A tyrosine flanked by a histidine marks the binding site on ribosome-binding factor A from an Alphaproteobacteria bacterium. The site is mostly helical and mixes nonpolar side chains with histidines and aspartates. The binder is an antibody Fv.

Target sequence: MSQSQAPSPRMLKVGEEVRHALADIFMRGEVHALDMDGVSITVSEVRMSPDLKIATAYIATLGSNKLDTLLPLLNKHYSRAIRHLLSQRLHLKFLPQIRFRADHSFDEAKKIHDLLHQAAIQPIEDDTTS

Starting design: VH: QVQLQHSGGGLEQPGGSLRISCAASGFTVSNHGISWVRQAPGKGLQWVSTISKMGKKTHYADSVRGRFTVSRDTSKNMVYLQMNSLRVEDTALYYCVKMSLWANFWGQGTLVTVSS VL: DIQMTQSPATLSVSPGETVTLSCRASQSVLPFVAWYRHKAGQAPMILVSGAELRASGAPARFSGSGYGTEFTLTITSLQSEDFAVYYCLQYLKRRLTFGQGTKVEVK

The two are predicted to dock like this:
């Protein structure tokens, strides 16, 4: 029979906590170094391993096809730094290892969305926080 | 190809004002953080100011805060540094810099001289 | 602000030598350090970003390492264009800070 199993409620809860923290790191531009290249990273989902030791983050880039060059940097070079930044935002007993994978379904949805809404791009970022 | 072209440097008296500018090609200035960095004669590089993407946040070194203003003109794809209440120690070669995770792109620099 | 302290201040060496330059941060900057070569009359040239990622166009003789507070730039087989001033930069925080520079001069 199938070897896959539905995630536990604990896996789903921790996965969403990690997703939100990663979204804060990437989308809101909270760390200058990760924001500098003008790439907008979206974290669509984080899937936890059953033992909660590994978090797999599915990401996409908006308006850019830099994902192939970005993923190796996130997984190899920046993984330690991203895990450190997560530790500042999460209150987990054990901080999981983070792995990034592409979410190509978001790229297709973004293409359709852009074709439908080409009239104007509104500013998204609100920098009133300090 | 990313390029940053400077203009507007020159000679001013202490207490005077000057605006220097940086024209960008190969990227849209509003989508990136742009920094100003200067080098006084015989000195090292000194960060001056940064404007964040979309222009929502600006940051200044303590030595220039209250006197310098960084801004951009999206329609001309330009970044400006308005320098007021100039001091002799503001004499420097000024660079605009596009920062990137993989590379930083620098303009050629423009000289600002403040002397009586 | 995060202070970046470079050593040595000046290094006198011959062409073809291998040198190591150091940069210390007053607090952790994770791997967010860049290295620049600055020849007089030219714009600074980025050599390394992210502590160890050689920048596009930077010669292969440049290599960086470090994490946290201690960073090094190694230049193998110095060339004539390498006699210049070298700067480290932290870019973890939005208030960027450069080291004071290391001058590499011909012996």
């Amino acid at each position: 029979m199938s070897q896959s199993q539905a995630p536990s409620p604990r896996m789903l809860k921790v996965g969403e906590e990690v997703r939100h923290a990663l979204a804060d790191i990437f989308m809101r531009g909270e760390v200058h170094a990760l924001d500098m290249d003008g790439v907008s990273i979206t974290v669509s989902e984080v899937r936890m391993s059953p033992d909660l030791k590994i978090a797999t983050a599915y990401i996409a880039t908006l308006g850019s096809n830099k994902l192939d060059t970005l993923l190796p940097l996130l997984n190899k070079h920046y993984s330690r730094a991203i895990r450190h930044l997560l530790s500042q935002r999460l209150h987990l007993k054990f901080l999981p290892q983070i792995r990034f994978r592409a979410d190509h379904s978001f790229d297709e949805a973004k293409k359709i969305h852009d074709l439908l809404h080409q009239a104007a791009i509104q500013p998204i970022e609100d920098d009133t926080t300090s | 190809q990313v390029q940053l072209q400077h203009s507007g440097g020159g000679l001013e008296q202490p207490g005077g004002s000057l605006r220097i500018s940086c024209a960008a090609s190969g990227f849209t200035v509003s989508n990136h953080g742009i920094s100003w960095v200067r080098q006084a004669p015989g000195k090292g590089l000194q960060w001056v100011s940064t404007i964040s993407k979309m222009g929502k946040k600006t940051h200044y070194a303590d030595s220039v805060r209250g006197r310098f203003t960084v801004s951009r003109d999206t329609s001309k794809n330009m970044v400006y540094l308005q320098m007021n209440s100039l001091r002799v120690e503001d004499t420097a070669l000024y660079y605009c810099v596009k920062m990137s995770l993989w590379a930083n792109f620098w303009g050629q620099g423009t000289l600002v001289t403040v002397s009586s | 602000d995060i202070q970046m302290t470079q050593s040595p201040a000046t290094l006198s060496v011959s062409p073809g030598e291998t040198v190591t330059l150091s940069c210390r941060a007053s607090q952790s900057v994770l791997p967010f350090v860049a290295w620049y070569r600055h020849k007089a009359g030219q714009a600074p040239m980025i050599l390394v970003s992210g502590a160890e990622l050689r920048a596009s166009g930077a010669p292969a003789r440049f290599s960086g390492s470090g994490y946290g507070t201690e960073f090094t730039l190694t230049i193998t087989s110095l060339q004539s264009e390498d006699f210049a001033v070298y700067y480290c930069l932290q870019y973890l925080k939005r208030r960027l800070t450069f080291g004071q520079g290391t001058k590499v001069e011909v012996k």

All structures and binding outcomes here are predictions, with no affinity measurements behind them. Numbering is sequential along each chain; H: and L: mark the binder's heavy and light chains, and unprefixed residues belong to the target. Each mutant is built from, and compared with, the best design so far, called the baseline.

In the starting model, the light chain lies along the helical stretch from Leu73 to Leu85, which includes His77 and Tyr78, and also reaches His32 and Ala33. The heavy chain meets Asp35, Met36 and Asp37.

The first mutant combines H:glycine 33 to leucine with L:phenylalanine 32 to isoleucine and is predicted to bind far more weakly than the baseline. L:Phe32 in CDR-L1 rests against Ala33, Tyr78 and Ala81, whereas H:Gly33 in CDR-H1 has no consistent contact. The mutant cannot be placed reliably on the target. Losing the ring may leave a gap, but the bulk added to the heavy chain could also be responsible.

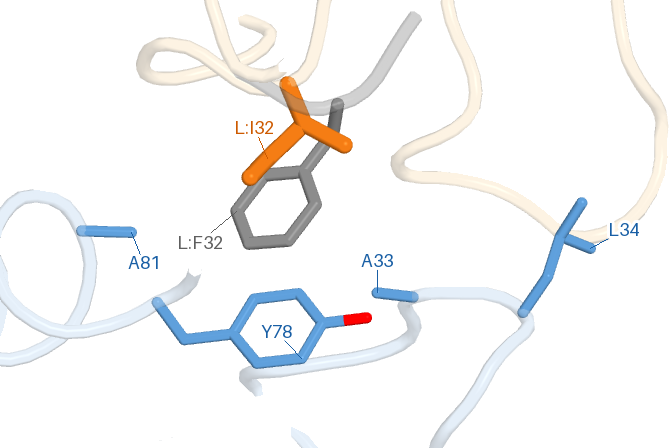
L:phenylalanine 32 to isoleucine beside Ala33, Tyr78 and Ala81, with the old side chain gray, the new one orange and target residues blue. Here and below, any dashes link polar atoms that lie close in one sampled model; a bond that most other predictions lack is treated as absent in the text.

After H:threonine 50 to serine and L:leucine 53 to glutamine, predicted affinity is greatly reduced. H:Thr50 in CDR-H2 only grazes His32, while L:Leu53 in CDR-L2 packs against Leu73 and His77. No dependable binding mode emerges. A polar amide may suit this nonpolar contact poorly, although the two replacements are not separated.

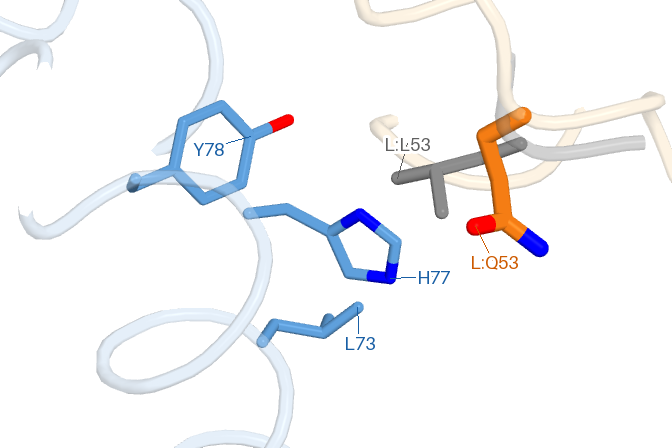
L:leucine 53 to glutamine near Leu73, His77 and Tyr78.

According to the model, L:arginine 94 to tyrosine increases binding. In CDR-L3, the arginine hydrogen-bonds to the Gly29 backbone and lies against His32. Tyrosine keeps both interactions and adds packing on Gly29 and Glu30, while L:Leu92 gains a backbone hydrogen bond with His32. A flat ring carrying a hydroxyl probably covers this loop better than a flexible charged chain. This mutant becomes the baseline.

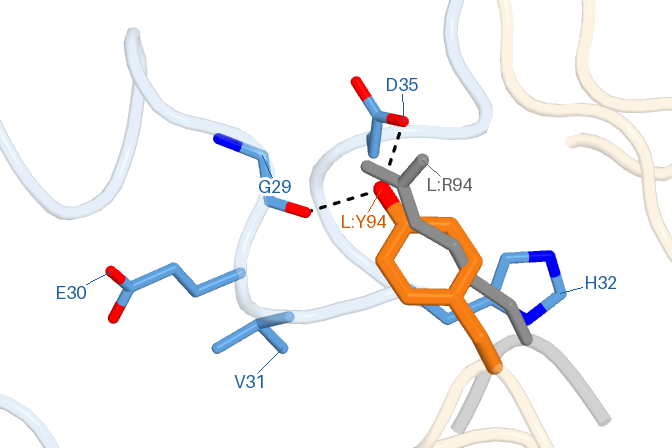
L:arginine 94 to tyrosine beside Gly29, Glu30 and His32.

Introducing L:leucine 53 to phenylalanine and L:leucine 96 to histidine sharply decreases computed affinity. In the current baseline, L:Leu53 contacts His77 and Tyr78, and L:Leu96 in CDR-L3 contacts His32. The mutant's position on the target is uncertain. Either rigid ring might fit badly where a leucine sat, and this pair cannot show which.

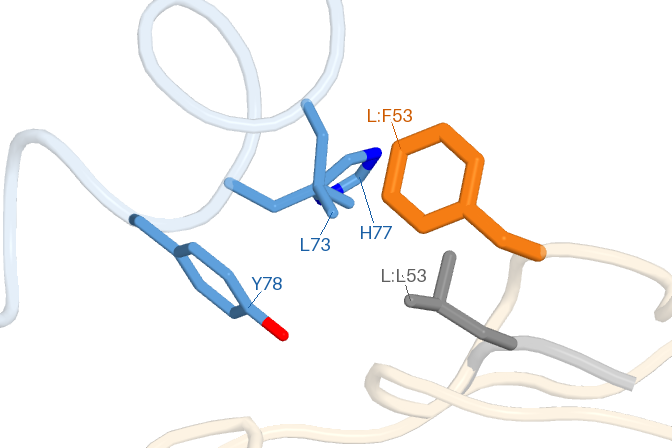
L:leucine 53 to phenylalanine near Leu73, His77 and Tyr78.

The mutant carrying H:leucine 101 to tryptophan is predicted to be neither stronger nor weaker than the baseline. This CDR-H3 leucine touches Asp37, and the indole extends to Leu34, Leu70, Leu74 and Tyr78 as well. H:Lys53 gains a salt bridge with Asp35, and L:Tyr91 a backbone hydrogen bond to His32. The contacts do not explain why the wider interface brings no benefit, and leucine stays.

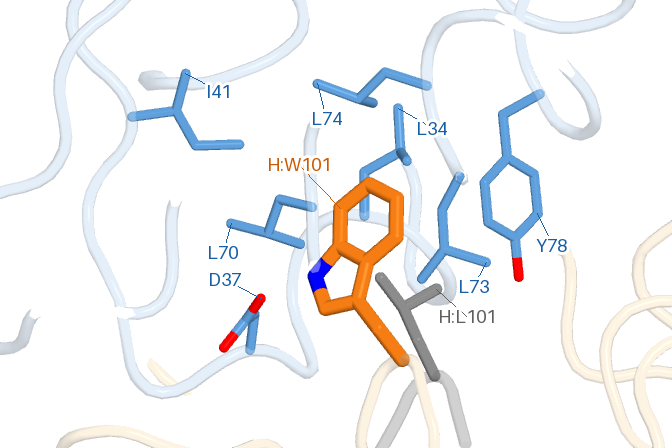
H:leucine 101 to tryptophan among Leu34, Asp37, Leu70, Leu74 and Tyr78.

L:leucine 30 to isoleucine is classed by the prediction as strongly affinity-reducing. L:Leu30 in CDR-L1 sits against Ala81, His84 and Leu85, and with isoleucine the complex cannot be modelled with confidence. The two residues are equal in size and similarly hydrophobic, which suggests that side-chain shape matters here.

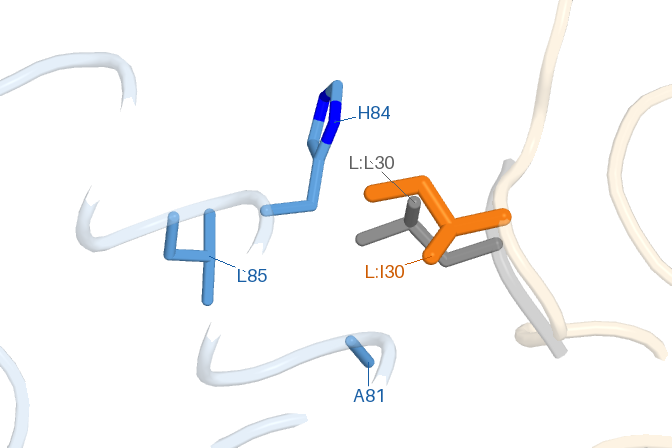
L:leucine 30 to isoleucine beside Ala81, His84 and Leu85.

With H:histidine 32 to tyrosine and L:tyrosine 94 to phenylalanine, the mutant is expected to bind much more weakly than the baseline. H:His32 in CDR-H1 just brushes Gly38. Phenylalanine lacks the hydroxyl with which L:Tyr94 can bond to the Gly29 backbone, a plausible cost. However, no reliable pose is found, and the heavy-chain replacement may contribute.

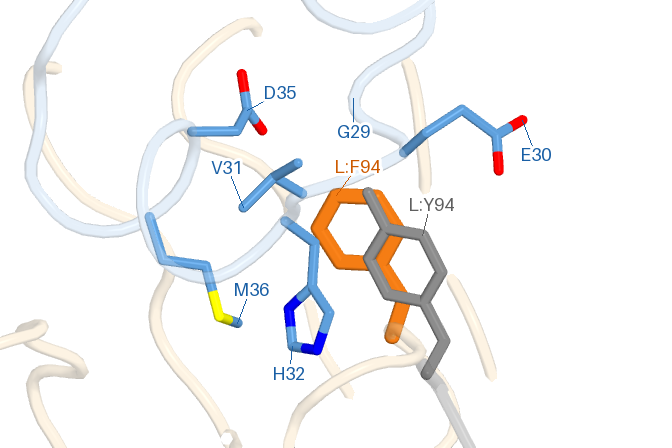
L:tyrosine 94 to phenylalanine near Gly29, Glu30 and His32.

Predicted affinity after L:leucine 96 to glutamine is essentially unchanged. Glutamine packs against the target's His32 as leucine does, and H:His32 settles against Gly38. This contact apparently does not require a purely nonpolar side chain. The replacement is not carried forward.

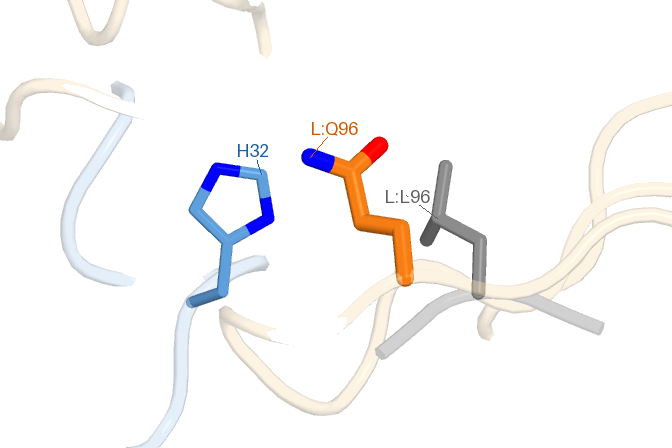
L:leucine 96 to glutamine beside the target's His32.

In the model, L:tyrosine 91 to phenylalanine together with L:leucine 96 to arginine greatly decreases binding. L:Tyr91 in CDR-L3 packs against Ala33 and Met36 and shares a backbone hydrogen bond with Ala33, which phenylalanine could in principle keep. The mutant yields no trustworthy placement. Since L:96 accepts neutral glutamine, arginine's charge or length is a possible cause, as is the hydroxyl lost at L:91.

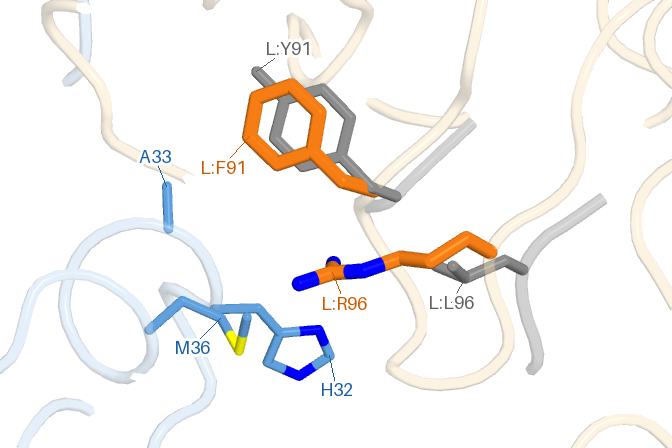
L:tyrosine 91 to phenylalanine and L:leucine 96 to arginine near His32, Ala33 and Met36.

Introducing H:methionine 99 to valine and L:phenylalanine 32 to valine lowers predicted affinity by a large margin. H:Met99 in CDR-H3 lies against Met36, and L:Phe32 spans Ala33, Tyr78 and Ala81. The binding geometry is left unresolved. Valine is shorter than either residue and may fail to reach these partners, though neither replacement can be blamed alone.

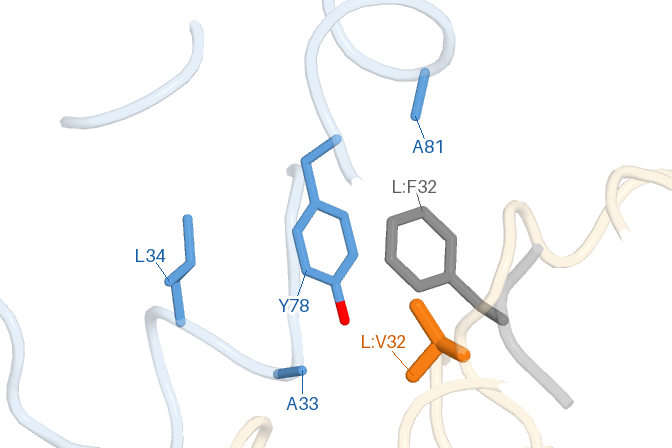
L:phenylalanine 32 to valine near Ala33, Tyr78 and Ala81.

The mutant with L:leucine 53 to phenylalanine alone is, by prediction, much the weaker binder. The leucine packs against His77 and Tyr78, and phenylalanine again gives no credible pose. This replacement is therefore sufficient for a loss like that seen when it is paired with L:His96. Together with the glutamine mutant, it suggests a preference for a compact aliphatic side chain.

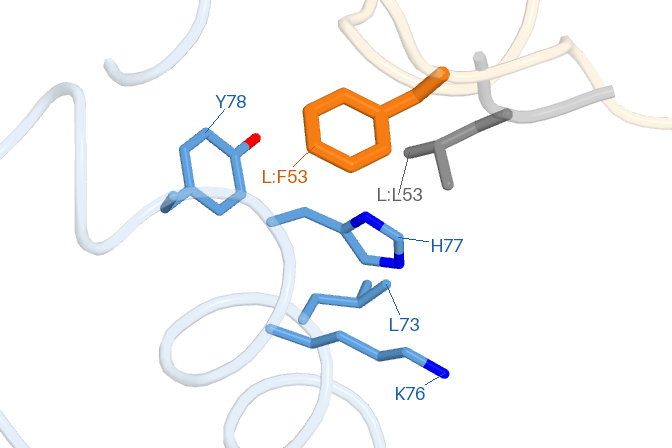
L:leucine 53 to phenylalanine beside Leu73, His77 and Tyr78.

The pairing of H:phenylalanine 27 to valine with H:lysine 57 to tyrosine is computed to be affinity-neutral. H:27 in CDR-H1 has no lasting target contact before or after. H:Lys57 in CDR-H2 has none either, and its tyrosine only skims Arg28. The pose moves, but both positions remain peripheral, and the baseline is retained.

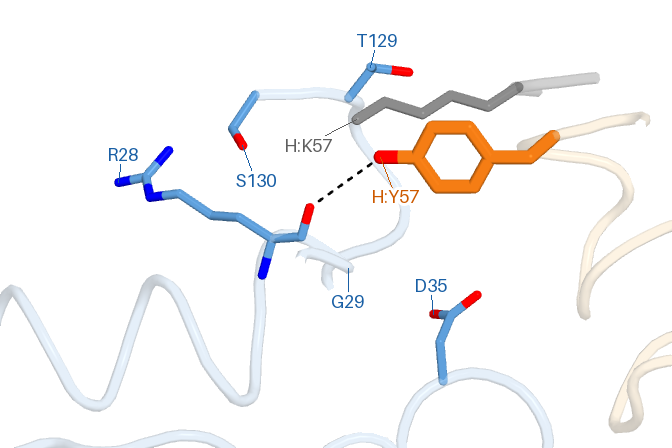
H:lysine 57 to tyrosine near Arg28, Gly29 and Asp35.

With H:leucine 101 to aspartate and L:proline 31 to valine, the mutant is predicted to bind more tightly than the baseline. The binder repositions, and H:101 trades packing on Asp37 for a backbone-to-backbone hydrogen bond with Met36. In CDR-L1, L:Val31 contacts His77 and Tyr78, where proline contacted Tyr78 and Ala81. L:Phe32 adds Leu34, while L:Leu92 loses its bond with His32. The new hydrogen bond does not use the carboxylate, so the gain may reflect the overall fit, and neither replacement can be credited separately. Both enter the baseline.

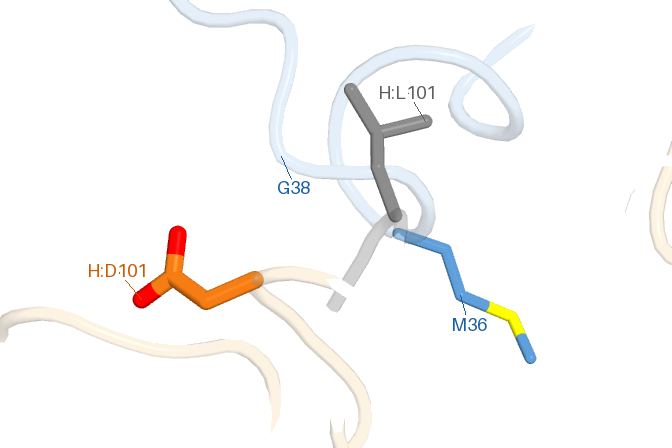
H:leucine 101 to aspartate near Met36 and Gly38, with the old binder laid onto the new pose.

Computed affinity after L:leucine 30 to methionine is much reduced. Methionine touches the same Ala81, His84 and Leu85, the pose changes, and H:Lys98 gains a salt bridge with Asp37. These contacts do not account for the loss. Taken with isoleucine, the result suggests that this patch favors leucine's particular shape.

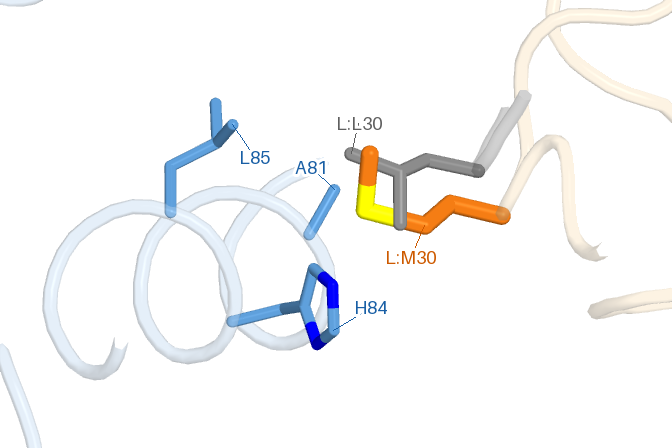
L:leucine 30 to methionine beside Ala81, His84 and Leu85.

According to the model, H:asparagine 31 to arginine with L:glutamate 52 to serine leaves binding about the same. H:31 in CDR-H1 goes from no regular contact to grazing Gly38 and Gly63. In CDR-L2, serine gives up glutamate's hydrogen bond and packing with His77, keeping only a marginal contact, while H:Ser100 gains a hydrogen bond to Asp37. The glutamate's bond may be dispensable, or its loss may be offset. Neither replacement is kept.

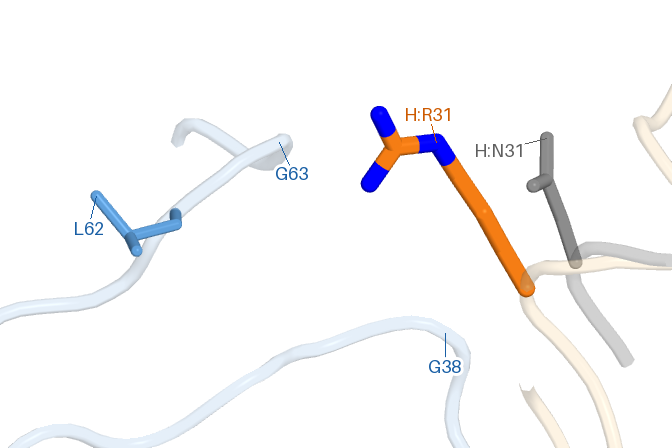
H:asparagine 31 to arginine near Gly38, Leu62 and Gly63.

Introducing L:glycine 50 to arginine and L:glutamate 52 to glutamine causes a steep fall in predicted affinity. Both original CDR-L2 residues hydrogen-bond to His77, the glycine through its backbone. Arginine instead forms a salt bridge with Asp37 and hydrogen bonds to Thr69 and the Lys66 backbone, while glutamine merely brushes Thr69. The binder slides, taking L:Leu30 off Ala81, His84 and Leu85 and onto Leu73 and His77, and bringing L:Phe32 against Leu73. The new polar contacts apparently do not repay this displacement. Arginine's bulk is a likely cause, but it is not tested alone.

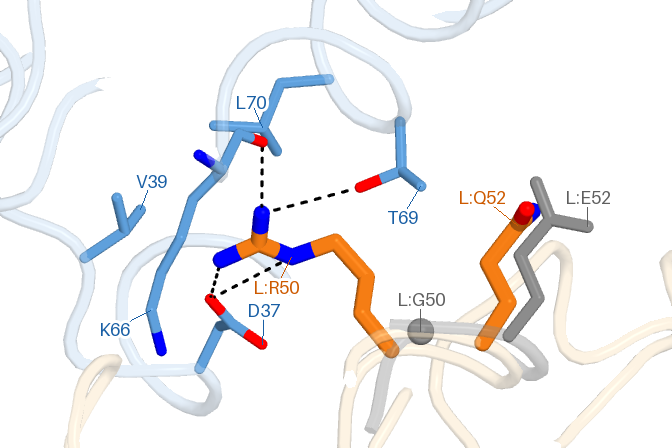
L:glycine 50 to arginine and L:glutamate 52 to glutamine near Asp37, Lys66 and Thr69, with the old binder laid onto the new pose.

The mutant carrying L:phenylalanine 32 to tyrosine is predicted to be by far the weaker binder. Tyrosine keeps Tyr78 and Ala81 but loses Ala33 and Leu34. In the altered pose, H:Lys53 hydrogen-bonds to the Val39 backbone and L:Tyr94 to Asp35. The hydroxyl is probably hard to accommodate in this largely nonpolar space. Alongside the isoleucine and valine mutants, this points to a need for an unsubstituted phenyl ring.

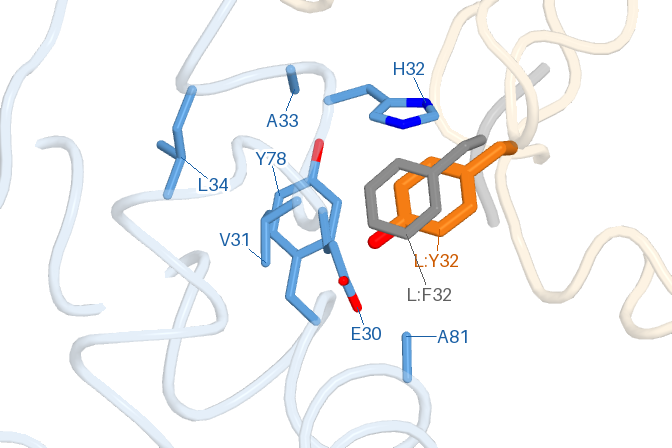
L:phenylalanine 32 to tyrosine beside Ala33, Leu34, Tyr78 and Ala81.

The best design carries L:arginine 94 to tyrosine, H:leucine 101 to aspartate and L:proline 31 to valine. It is predicted to bind far better than the starting design, with moderate confidence in the modelled interface.

Final design: VH: QVQLQHSGGGLEQPGGSLRISCAASGFTVSNHGISWVRQAPGKGLQWVSTISKMGKKTHYADSVRGRFTVSRDTSKNMVYLQMNSLRVEDTALYYCVKMSDWANFWGQGTLVTVSS VL: DIQMTQSPATLSVSPGETVTLSCRASQSVLVFVAWYRHKAGQAPMILVSGAELRASGAPARFSGSGYGTEFTLTITSLQSEDFAVYYCLQYLKYRLTFGQGTKVEVK

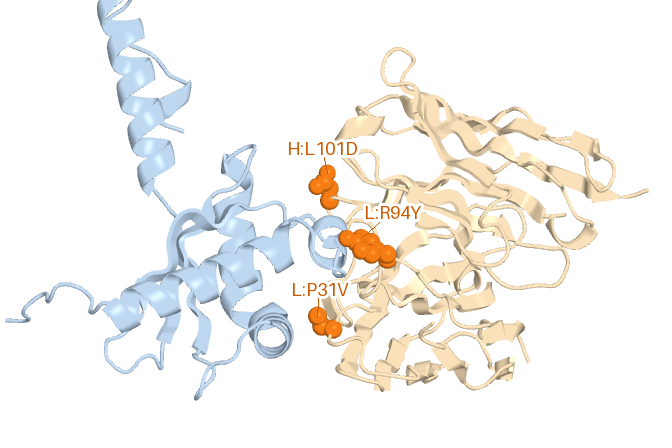
The final complex, with the target pale blue, the binder pale orange and side chains that differ from the start as orange spheres.

For this target, the predictions favor closely fitted nonpolar side chains from the light chain: leucine at L:30 against Ala81, His84 and Leu85, phenylalanine at L:32 between Ala33, Leu34, Tyr78 and Ala81, and leucine at L:53 against Leu73, His77 and Tyr78. They also favor tyrosine at L:94, which covers Gly29, Glu30 and His32 and bonds to the Arg28 and Gly29 backbone. L:Val31 and H:Asp101 are supported only as a pair.

Other contacts appear worth preserving, though none is tested in isolation. L:Gly50 bonds to His77 through its backbone, L:Tyr91 packs on Ala33 and Met36 and bonds to Asp37, H:Met99 and H:Trp102 engage Met36, and H:Lys53 forms a salt bridge with Asp35. The models argue against even conservative replacements at L:30, L:32 and L:53, and against new polar contacts that come at the cost of the packing around Ala81.